# Reading the interface between a minibinder and a Serratia antitoxin

The target is a RelB/DinJ family addiction module antitoxin from Serratia, or possibly one domain of it. Its site is a largely helical surface that mixes hydrophobic side chains with charged and small polar ones.

Target sequence: MTEQIQIGVKVEKSLKDEVDVILRGLDIKPTTAINGLYQYILQHRELPFIISTSVKTPKDIAGELFKSIFSLRSTLSVFLDKINLKQGIRRGEALIVRDIIHDFIISFRQGGQYLNASQFEHSVVWHDAVLAAEGAYDILLKNAEYNENDIMQLDEKSVCRLSDLLLSLYRSVR

Starting minibinder: SIDLSNPNTKAKFDYFSLPFADYYEKYGGDKRKAARAAIAELEEIMSYLDDDPEFQEFGRWMRRQFEEFLR

A model of the two together, with the target as the first chain:
Amino acid sequence: MTEQIQIGVKVEKSLKDEVDVILRGLDIKPTTAINGLYQYILQHRELPFIISTSVKTPKDIAGELFKSIFSLRSTLSVFLDKINLKQGIRRGEALIVRDIIHDFIISFRQGGQYLNASQFEHSVVWHDAVLAAEGAYDILLKNAEYNENDIMQLDEKSVCRLSDLLLSLYRSVR
Amino acid sequence: SIDLSNPNTKAKFDYFSLPFADYYEKYGGDKRKAARAAIAELEEIMSYLDDDPEFQEFGRWMRRQFEEFLR
């Protein structure tokens, strides 16, 4: 026997009016959408979106992860250029990259859980890229005691590996 | 060479990489169109700043980063 109860929800009028138009275009009743949300939460023990100052969709999250991959790989190309020119990396540069690596790892942990399998075709590449980024982060963290003008060297093989994994990760996202 | 610890260089990098996510969404997840749109925006600004050799060096480097993702 299925019991139903009403829930009371206050919604800004203009928001409700605009959303009702969208739902009508999708042939979805508002009550069906709300019950679907409850079923999702029950089944997955999580929300299907990130609540923040604005609601983000899986496509928004994928775009931000794309930017994160691009940003990190671009900064690694600076390191590779300096290694090829036999130049050291200043501590200030390394700390910027460390922060970008940290942001990448956070974005993966927060955003990746809300993406469907079709967004990340090869989860192994994703896992390997995160592990490589964590390894690079640990190396840079160990050098955090240096002053800003210290010259430091990163192992070329490690930088290349992370760069290649990030490109592979980019290509694995549909 | 590019120095991301320089605040002006970091600001340019952030500015020109920011719309990549927006273009990705705009083109329905077409990452190649997103990269081309980002390149087109960058090249338009480079054309306005053709007498700024520092910006031209940054622009060529930044375009190369996007081009790696077109392949």

The binder's first and third helices surround target Phe70, its second helix reaches target Phe66 and Tyr170, and its N-terminal loop lies by target Thr75 and Arg90. All structures and binding effects here are computed, not measured in a laboratory.

Each step makes replacements in the template, the best design so far. Residues belong to the binder unless identified as the target's.

## Step 1. F13E+K31R+F69N

Phe13 rests on target Ser71 and Ser74, Lys31 on target Phe66 and Tyr170, and Phe69 on target Ile69, Phe70, Arg73 and Tyr170. Together, the replacements are predicted to destabilize the complex greatly. No reliable pose emerges. Exchanging two aromatic rings for polar groups probably removes important packing, though the individual effects cannot be separated.

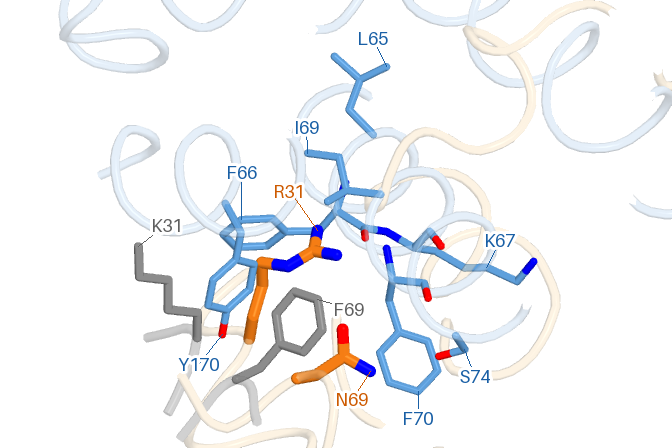
K31R and F69N overlaid on the earlier pose near target Phe66, Phe70 and Tyr170, with old side chains gray, new ones orange and target residues blue. These views use one predicted model apiece and draw its polar contacts as dashes; a bond that most other predictions lack is treated as absent in the text.

## Step 2. K10R

Lys10, in the first helix, lies against target Ile96. The predicted effect on binding is neutral, and the template stays. Arg10 also meets target Ile96, while Leu4 gains contact with target Val78 and Leu18 loses target Lys67. Either long, positive side chain seems to serve.

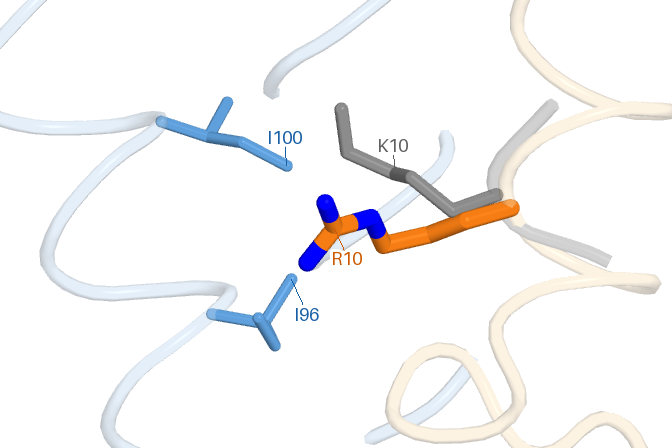
K10R beside target Ile96 and Ile100.

## Step 3. S5H+Y24I+Q65N

Ser5 hydrogen-bonds to target Arg90, Tyr24 covers target Ala62, Gly63 and Phe66, and Gln65 touches target Phe70 and Ser74 while hydrogen-bonding to target Ser77. With these replacements, predicted binding goes down sharply. The binder cannot be placed with confidence. Shorter side chains at 24 and 65 may miss their partners, and histidine may crowd the loop.

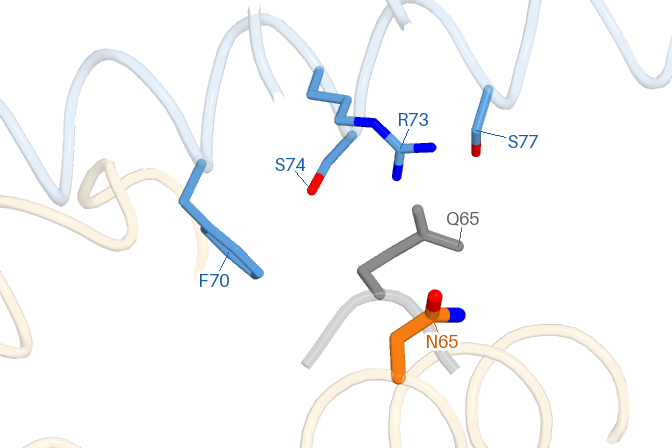
Q65N overlaid on the earlier pose near target Phe70, Ser74 and Ser77.

## Step 4. L4A

Leu4, in the N-terminal loop, sits against target Thr75. The outcome is a large loss of predicted binding, with no dependable pose. Alanine keeps only a methyl group, so leucine's hydrophobic bulk probably helps anchor the loop. Even a modest-looking contact can matter.

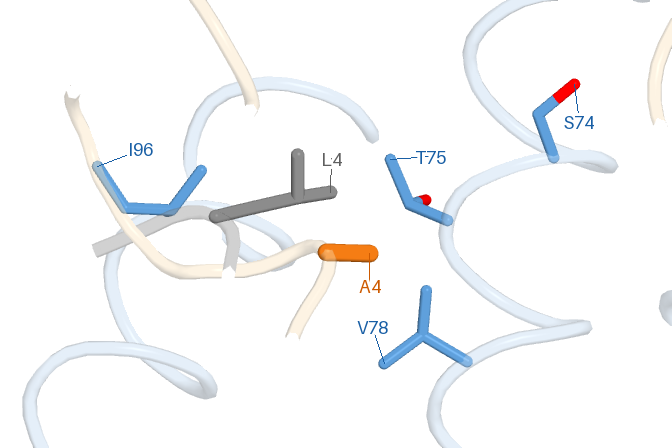
L4A overlaid on the earlier pose near target Thr75, Val78 and Ile96.

## Step 5. L18D

Leu18, in the first helix, leans on target Lys67. The replacement is predicted to stabilize the complex, and it enters the template. Asp18 forms a salt bridge with the same lysine. Pairing with the lysine's charged tip apparently suits this spot better than hydrophobic contact does.

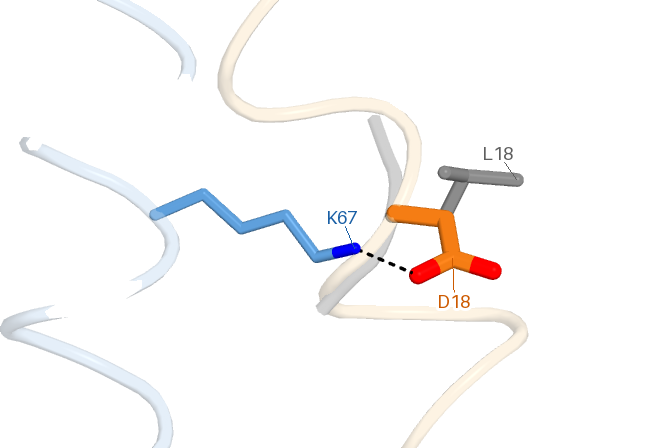
L18D beside target Lys67.

## Step 6. K10R

In the new template, Lys10 has no persistent target contact. The computed verdict on arginine is again neutral, so lysine stays. Arg10 reaches target Ile96 and Leu4 picks up target Val78, a reminder that added contacts need not improve a design.

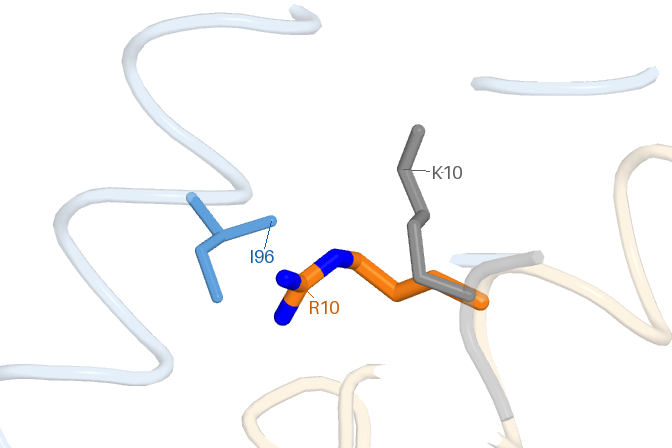
K10R beside target Ile96.

## Step 7. E41Y+M46E+F66Y

Glu41 and Met46, in the second helix, make no regular contact with the target, whereas binder Phe66 touches target Phe70. Applied together, the replacements send predicted binding far down, and no trustworthy pose remains. The contacts do not reveal why, although the second-helix changes could disturb the binder's own fold.

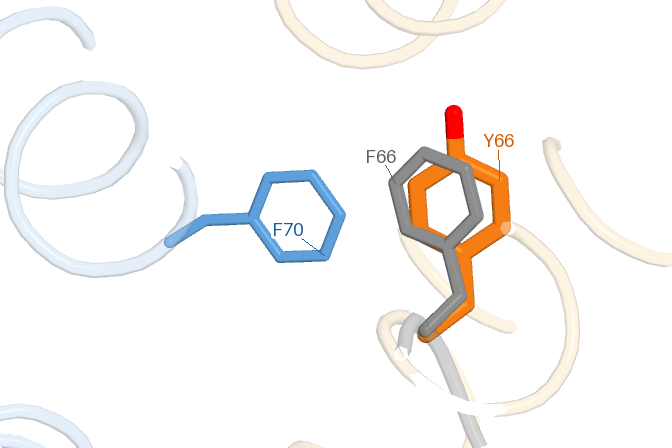
F66Y overlaid on the earlier pose beside target Phe70.

## Step 8. Y24R+Q65L+F69L

Tyr24 lies over target Ala62, Gly63 and Phe66, while Gln65 and Phe69 share target Phe70 and its neighbors. The modelled outcome is a severe loss of binding, leaving the placement uncertain. Leucine is hydrophobic, but it offers neither phenylalanine's broad face nor glutamine's amide, and arginine brings charge to a nonpolar patch. Any of these could contribute.

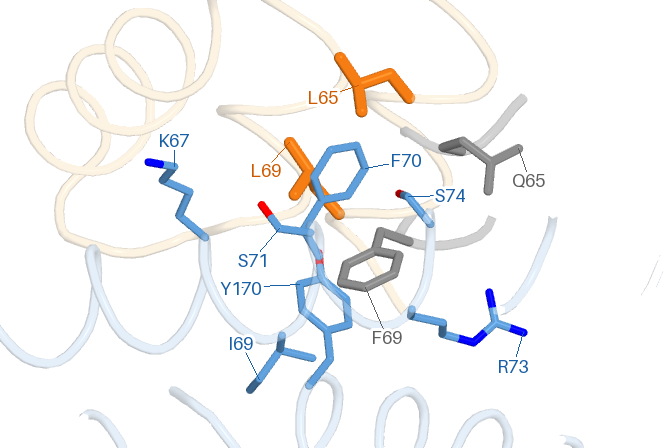
F69L and Q65L overlaid on the earlier pose near target Ile69, Phe70, Arg73 and Ser74.

## Step 9. S17M

Ser17, in the first helix, sits against target Phe70. Methionine is predicted to destabilize the complex greatly, and no convincing pose is found. A hydrophobic side chain might seem a natural partner for that ring, but there is probably room only for something small.

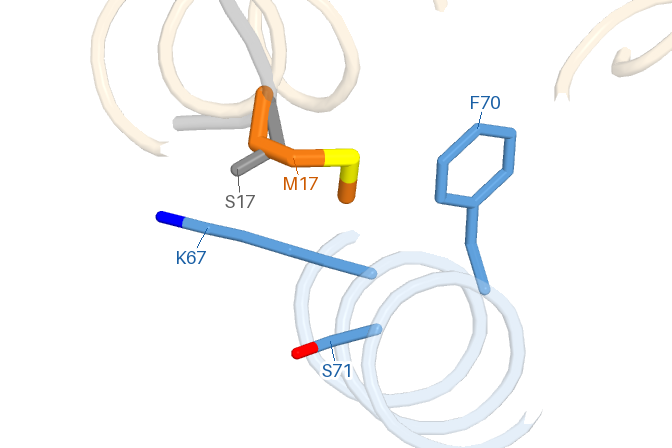
S17M overlaid on the earlier pose near target Lys67, Phe70 and Ser71.

## Step 10. I2V+D18H+E68Q

Ile2 touches target Val78, while Asp18 and Glu68 form salt bridges with target Lys67 and Arg73, respectively. The prediction for this set is unfavorable. The binder adopts a different pose, with His18 against target Arg174 and both Val2 and Gln68 disengaged. Removing the acidic partners of the target's positive residues is a plausible cause.

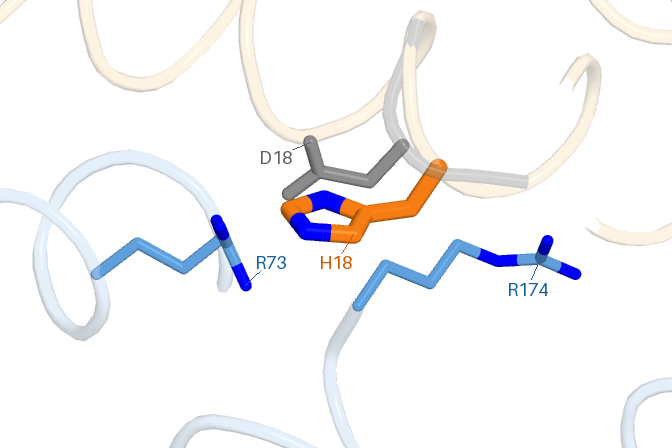
D18H near target Arg73 and Arg174, with the old binder overlaid on the new pose.

## Step 11. K12R+K31R+M62L

Lys12 has no lasting target contact, and Met62 touches target Phe70. Lys31 lies on target Phe66 and Tyr170 and hydrogen-bonds to the target's C-terminal backbone. With these replacements, predicted binding goes up, and all three join the template.

Arg31 keeps target Phe66 and bonds to the backbone of target Val173 and Arg174. Leu62 retains target Phe70, Arg12 stays unengaged, and Phe69 gains target Phe66. Arginine's broader hydrogen-bonding group or adjusted packing may help, but no replacement can be singled out.

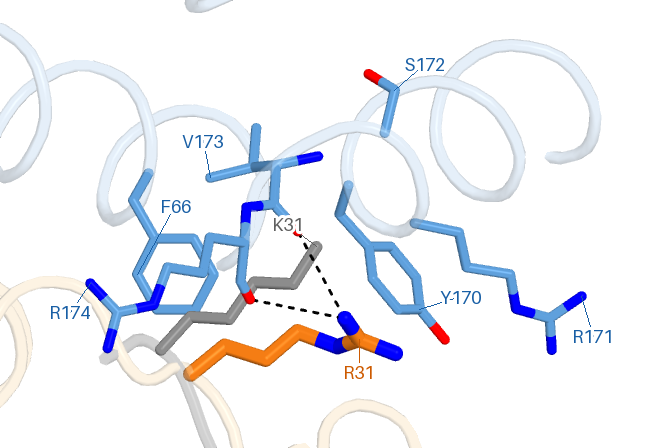
K31R near target Phe66, Tyr170, Val173 and Arg174.

## Step 12. K10R+P19M+Y23L

In the first helix, Lys10 grazes target Ile96, while Pro19 and Tyr23 have no consistent target partner. The outcome is a gain in predicted binding, and the set is carried forward.

The new residues engage the target no more than the old ones, and Glu25, Arg31 and Gln65 lose hydrogen bonds to it, so contacts do not explain the gain. Proline tends to disrupt helices, and its removal may steady this one.

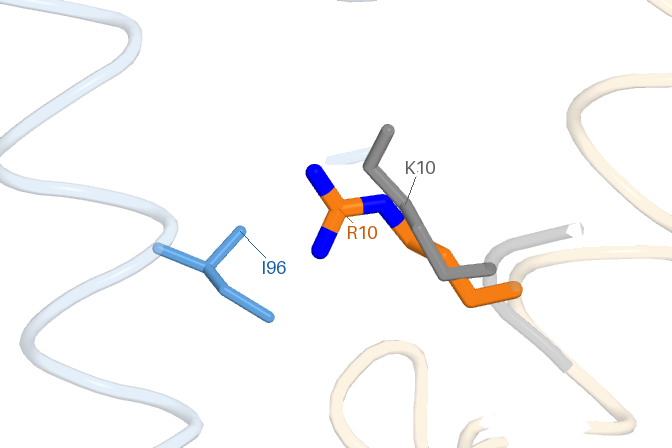
K10R next to target Ile96.

## Step 13. N8Q+K33A+F66Y

Asn8 and Lys33 make no sustained target contact, and binder Phe66 meets target Phe70. The combination stabilizes the modelled complex and becomes the template.

Tyr66 keeps the ring contact, and Gln8 and Ala33 remain unengaged. Arg31 now forms a salt bridge with target Glu121 and hydrogen-bonds to its backbone, so the benefit may be indirect. Since Tyr66 is acceptable here, suspicion for step 7 shifts toward its companions.

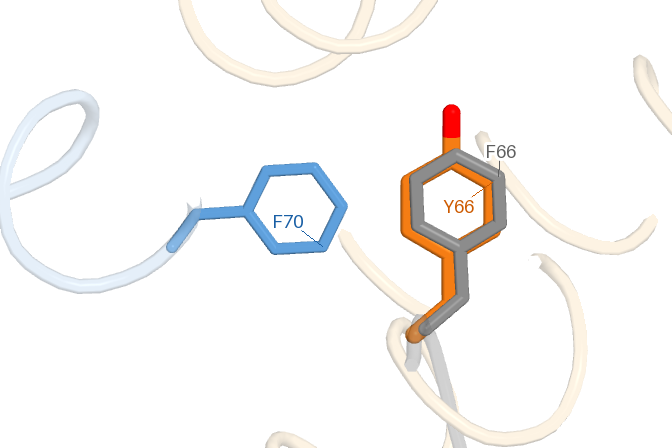
F66Y beside target Phe70.

## Step 14. R31P

Arg31, in the second helix, touches target Phe66 and pairs with target Glu121. The computed call on proline is unfavorable. Pro31 rests against target Phe66, Tyr170 and Arg174, but the link to target Glu121 disappears, as does neighboring Arg32's salt bridge to it. Nonpolar contact apparently cannot make up for those charge pairs.

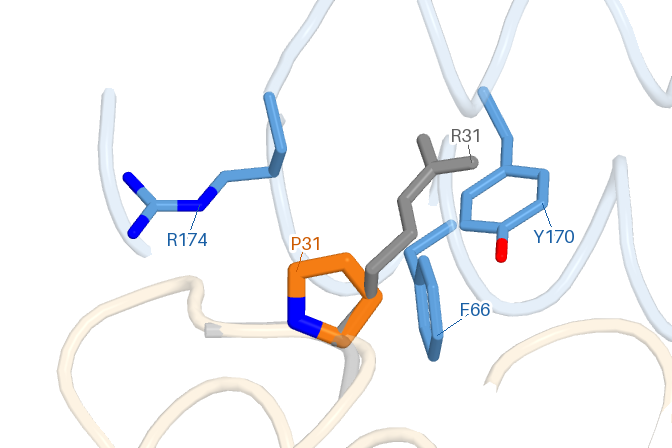
R31P near target Phe66, Tyr170 and Arg174, with the old binder overlaid on the new pose.

## Step 15. D3E+Q65V+E68W

Asp3 and Glu68 form salt bridges with target Arg90 and Arg73, respectively, and Gln65 lies on target Phe70 and Ser74, hydrogen-bonding to target Ser77. With this set, binding is expected to fall steeply. No pose is well supported. Glu3 preserves charge, so likelier causes are valine's lack of an amide and tryptophan's uncharged bulk.

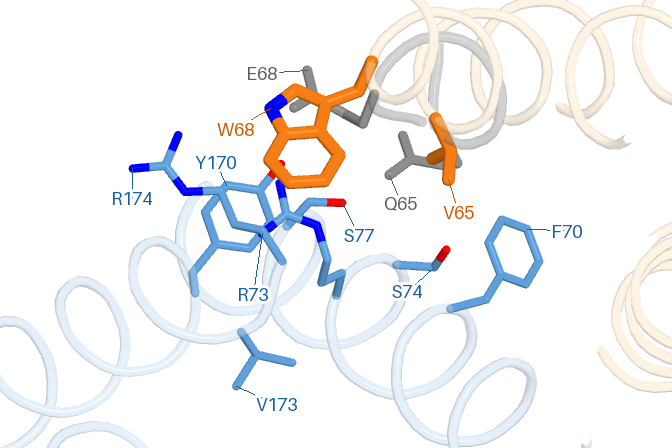
E68W and Q65V overlaid on the earlier pose near target Phe70, Arg73 and Ser77.

## Step 16. Y24L

Tyr24 now spans target Gly63, Phe66 and Phe120. The outcome is a large loss of computed binding. Leu24 only brushes target Gly63, Phe66 and Lys67, and Phe20 loses target Phe66. The aromatic ring seems to supply reach and flat surface that leucine lacks, consistent with the earlier sets containing isoleucine or arginine here.

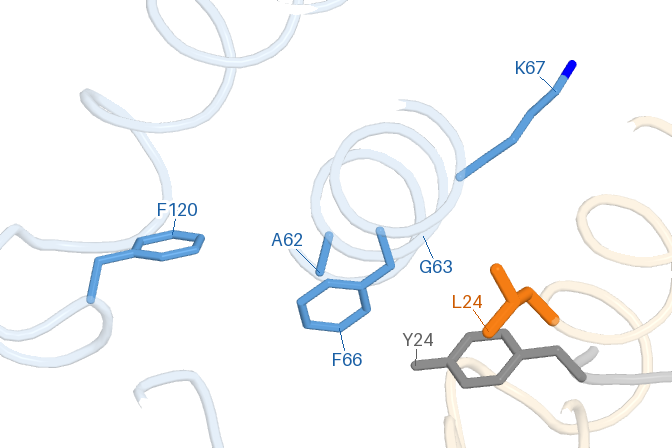
Y24L among target Gly63, Phe66, Lys67 and Phe120.

## Step 17. L4M+S17H+F69R

Leu4 meets target Thr75, Ser17 meets target Phe70, and Phe69 nestles among target Phe66, Ile69, Phe70 and Arg73. The replacements strongly destabilize the predicted complex. The pose changes, and none of the new residues holds a target contact. Histidine may be too large, and arginine puts positive charge in a hydrophobic patch beside target Arg73.

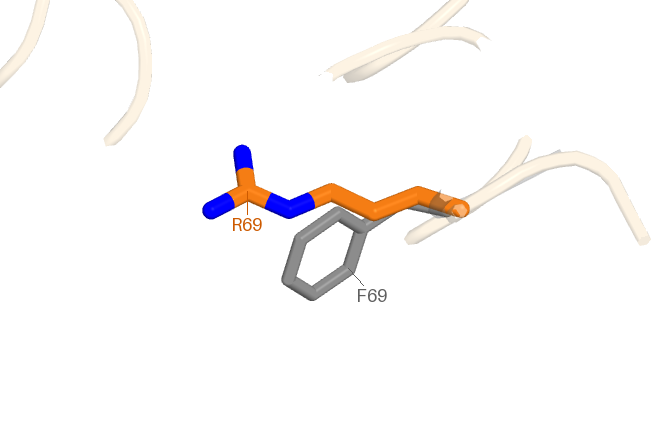
F69R with the old binder overlaid on the new pose and no target residue close enough to draw.

## Step 18. L4T+D18T+R31E

Leu4 rests on target Thr75, Asp18 pairs with target Lys67, and Arg31 pairs with target Glu121. The predicted effect is strongly unfavorable, with no credible placement. The set shrinks the loop's apparent anchor, removes a helpful charge and reverses another, which probably repels target Glu121.

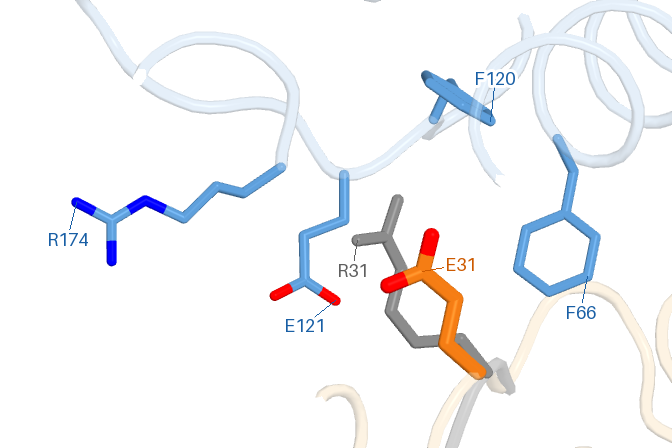
R31E overlaid on the earlier pose near target Phe66, Phe120 and Glu121.

## What this target wants from a binder

The best design is the template from step 13, predicted to bind far better than the start. It carries N8Q+K10R+K12R+L18D+P19M+Y23L+K31R+K33A+M62L+F66Y.

Final minibinder: SIDLSNPQTRARFDYFSDMFADLYEKYGGDRRAAARAAIAELEEIMSYLDDDPEFQEFGRWLRRQYEEFLR

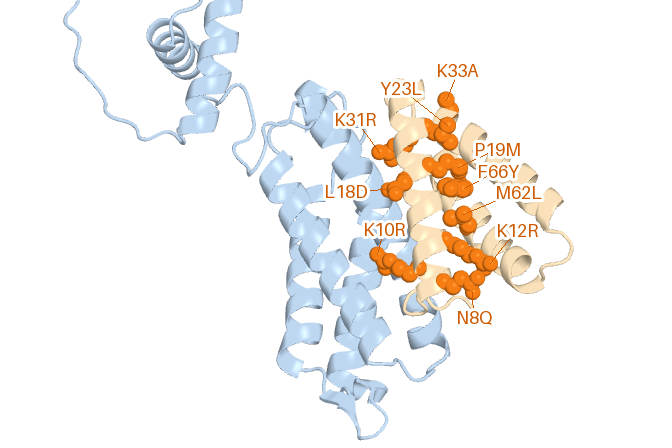
The final complex, with the target pale blue, the binder pale orange and side chains that differ from the start as orange spheres.

The predictions favor an aromatic cluster around target Phe70 and Phe66, supplied by binder Phe13, Phe20, Tyr24, Tyr66 and Phe69. Single replacements give the clearest support for a ring at 24, a small side chain at 17 and hydrophobic bulk at 4. Evidence for Phe13, Phe69 and the hydrogen-bonding Gln65 comes only from combined changes.

Around that cluster, they favor complementary charges, most clearly Asp18 for target Lys67 and Arg31 for target Glu121. The final model also pairs Arg32 with target Glu121, Glu68 with target Arg73 and Asp3 with target Arg90.

They argue against trimming Leu4, enlarging Ser17, placing proline at 31, trading interface rings for aliphatic or polar groups, and neutralizing or reversing the paired charges.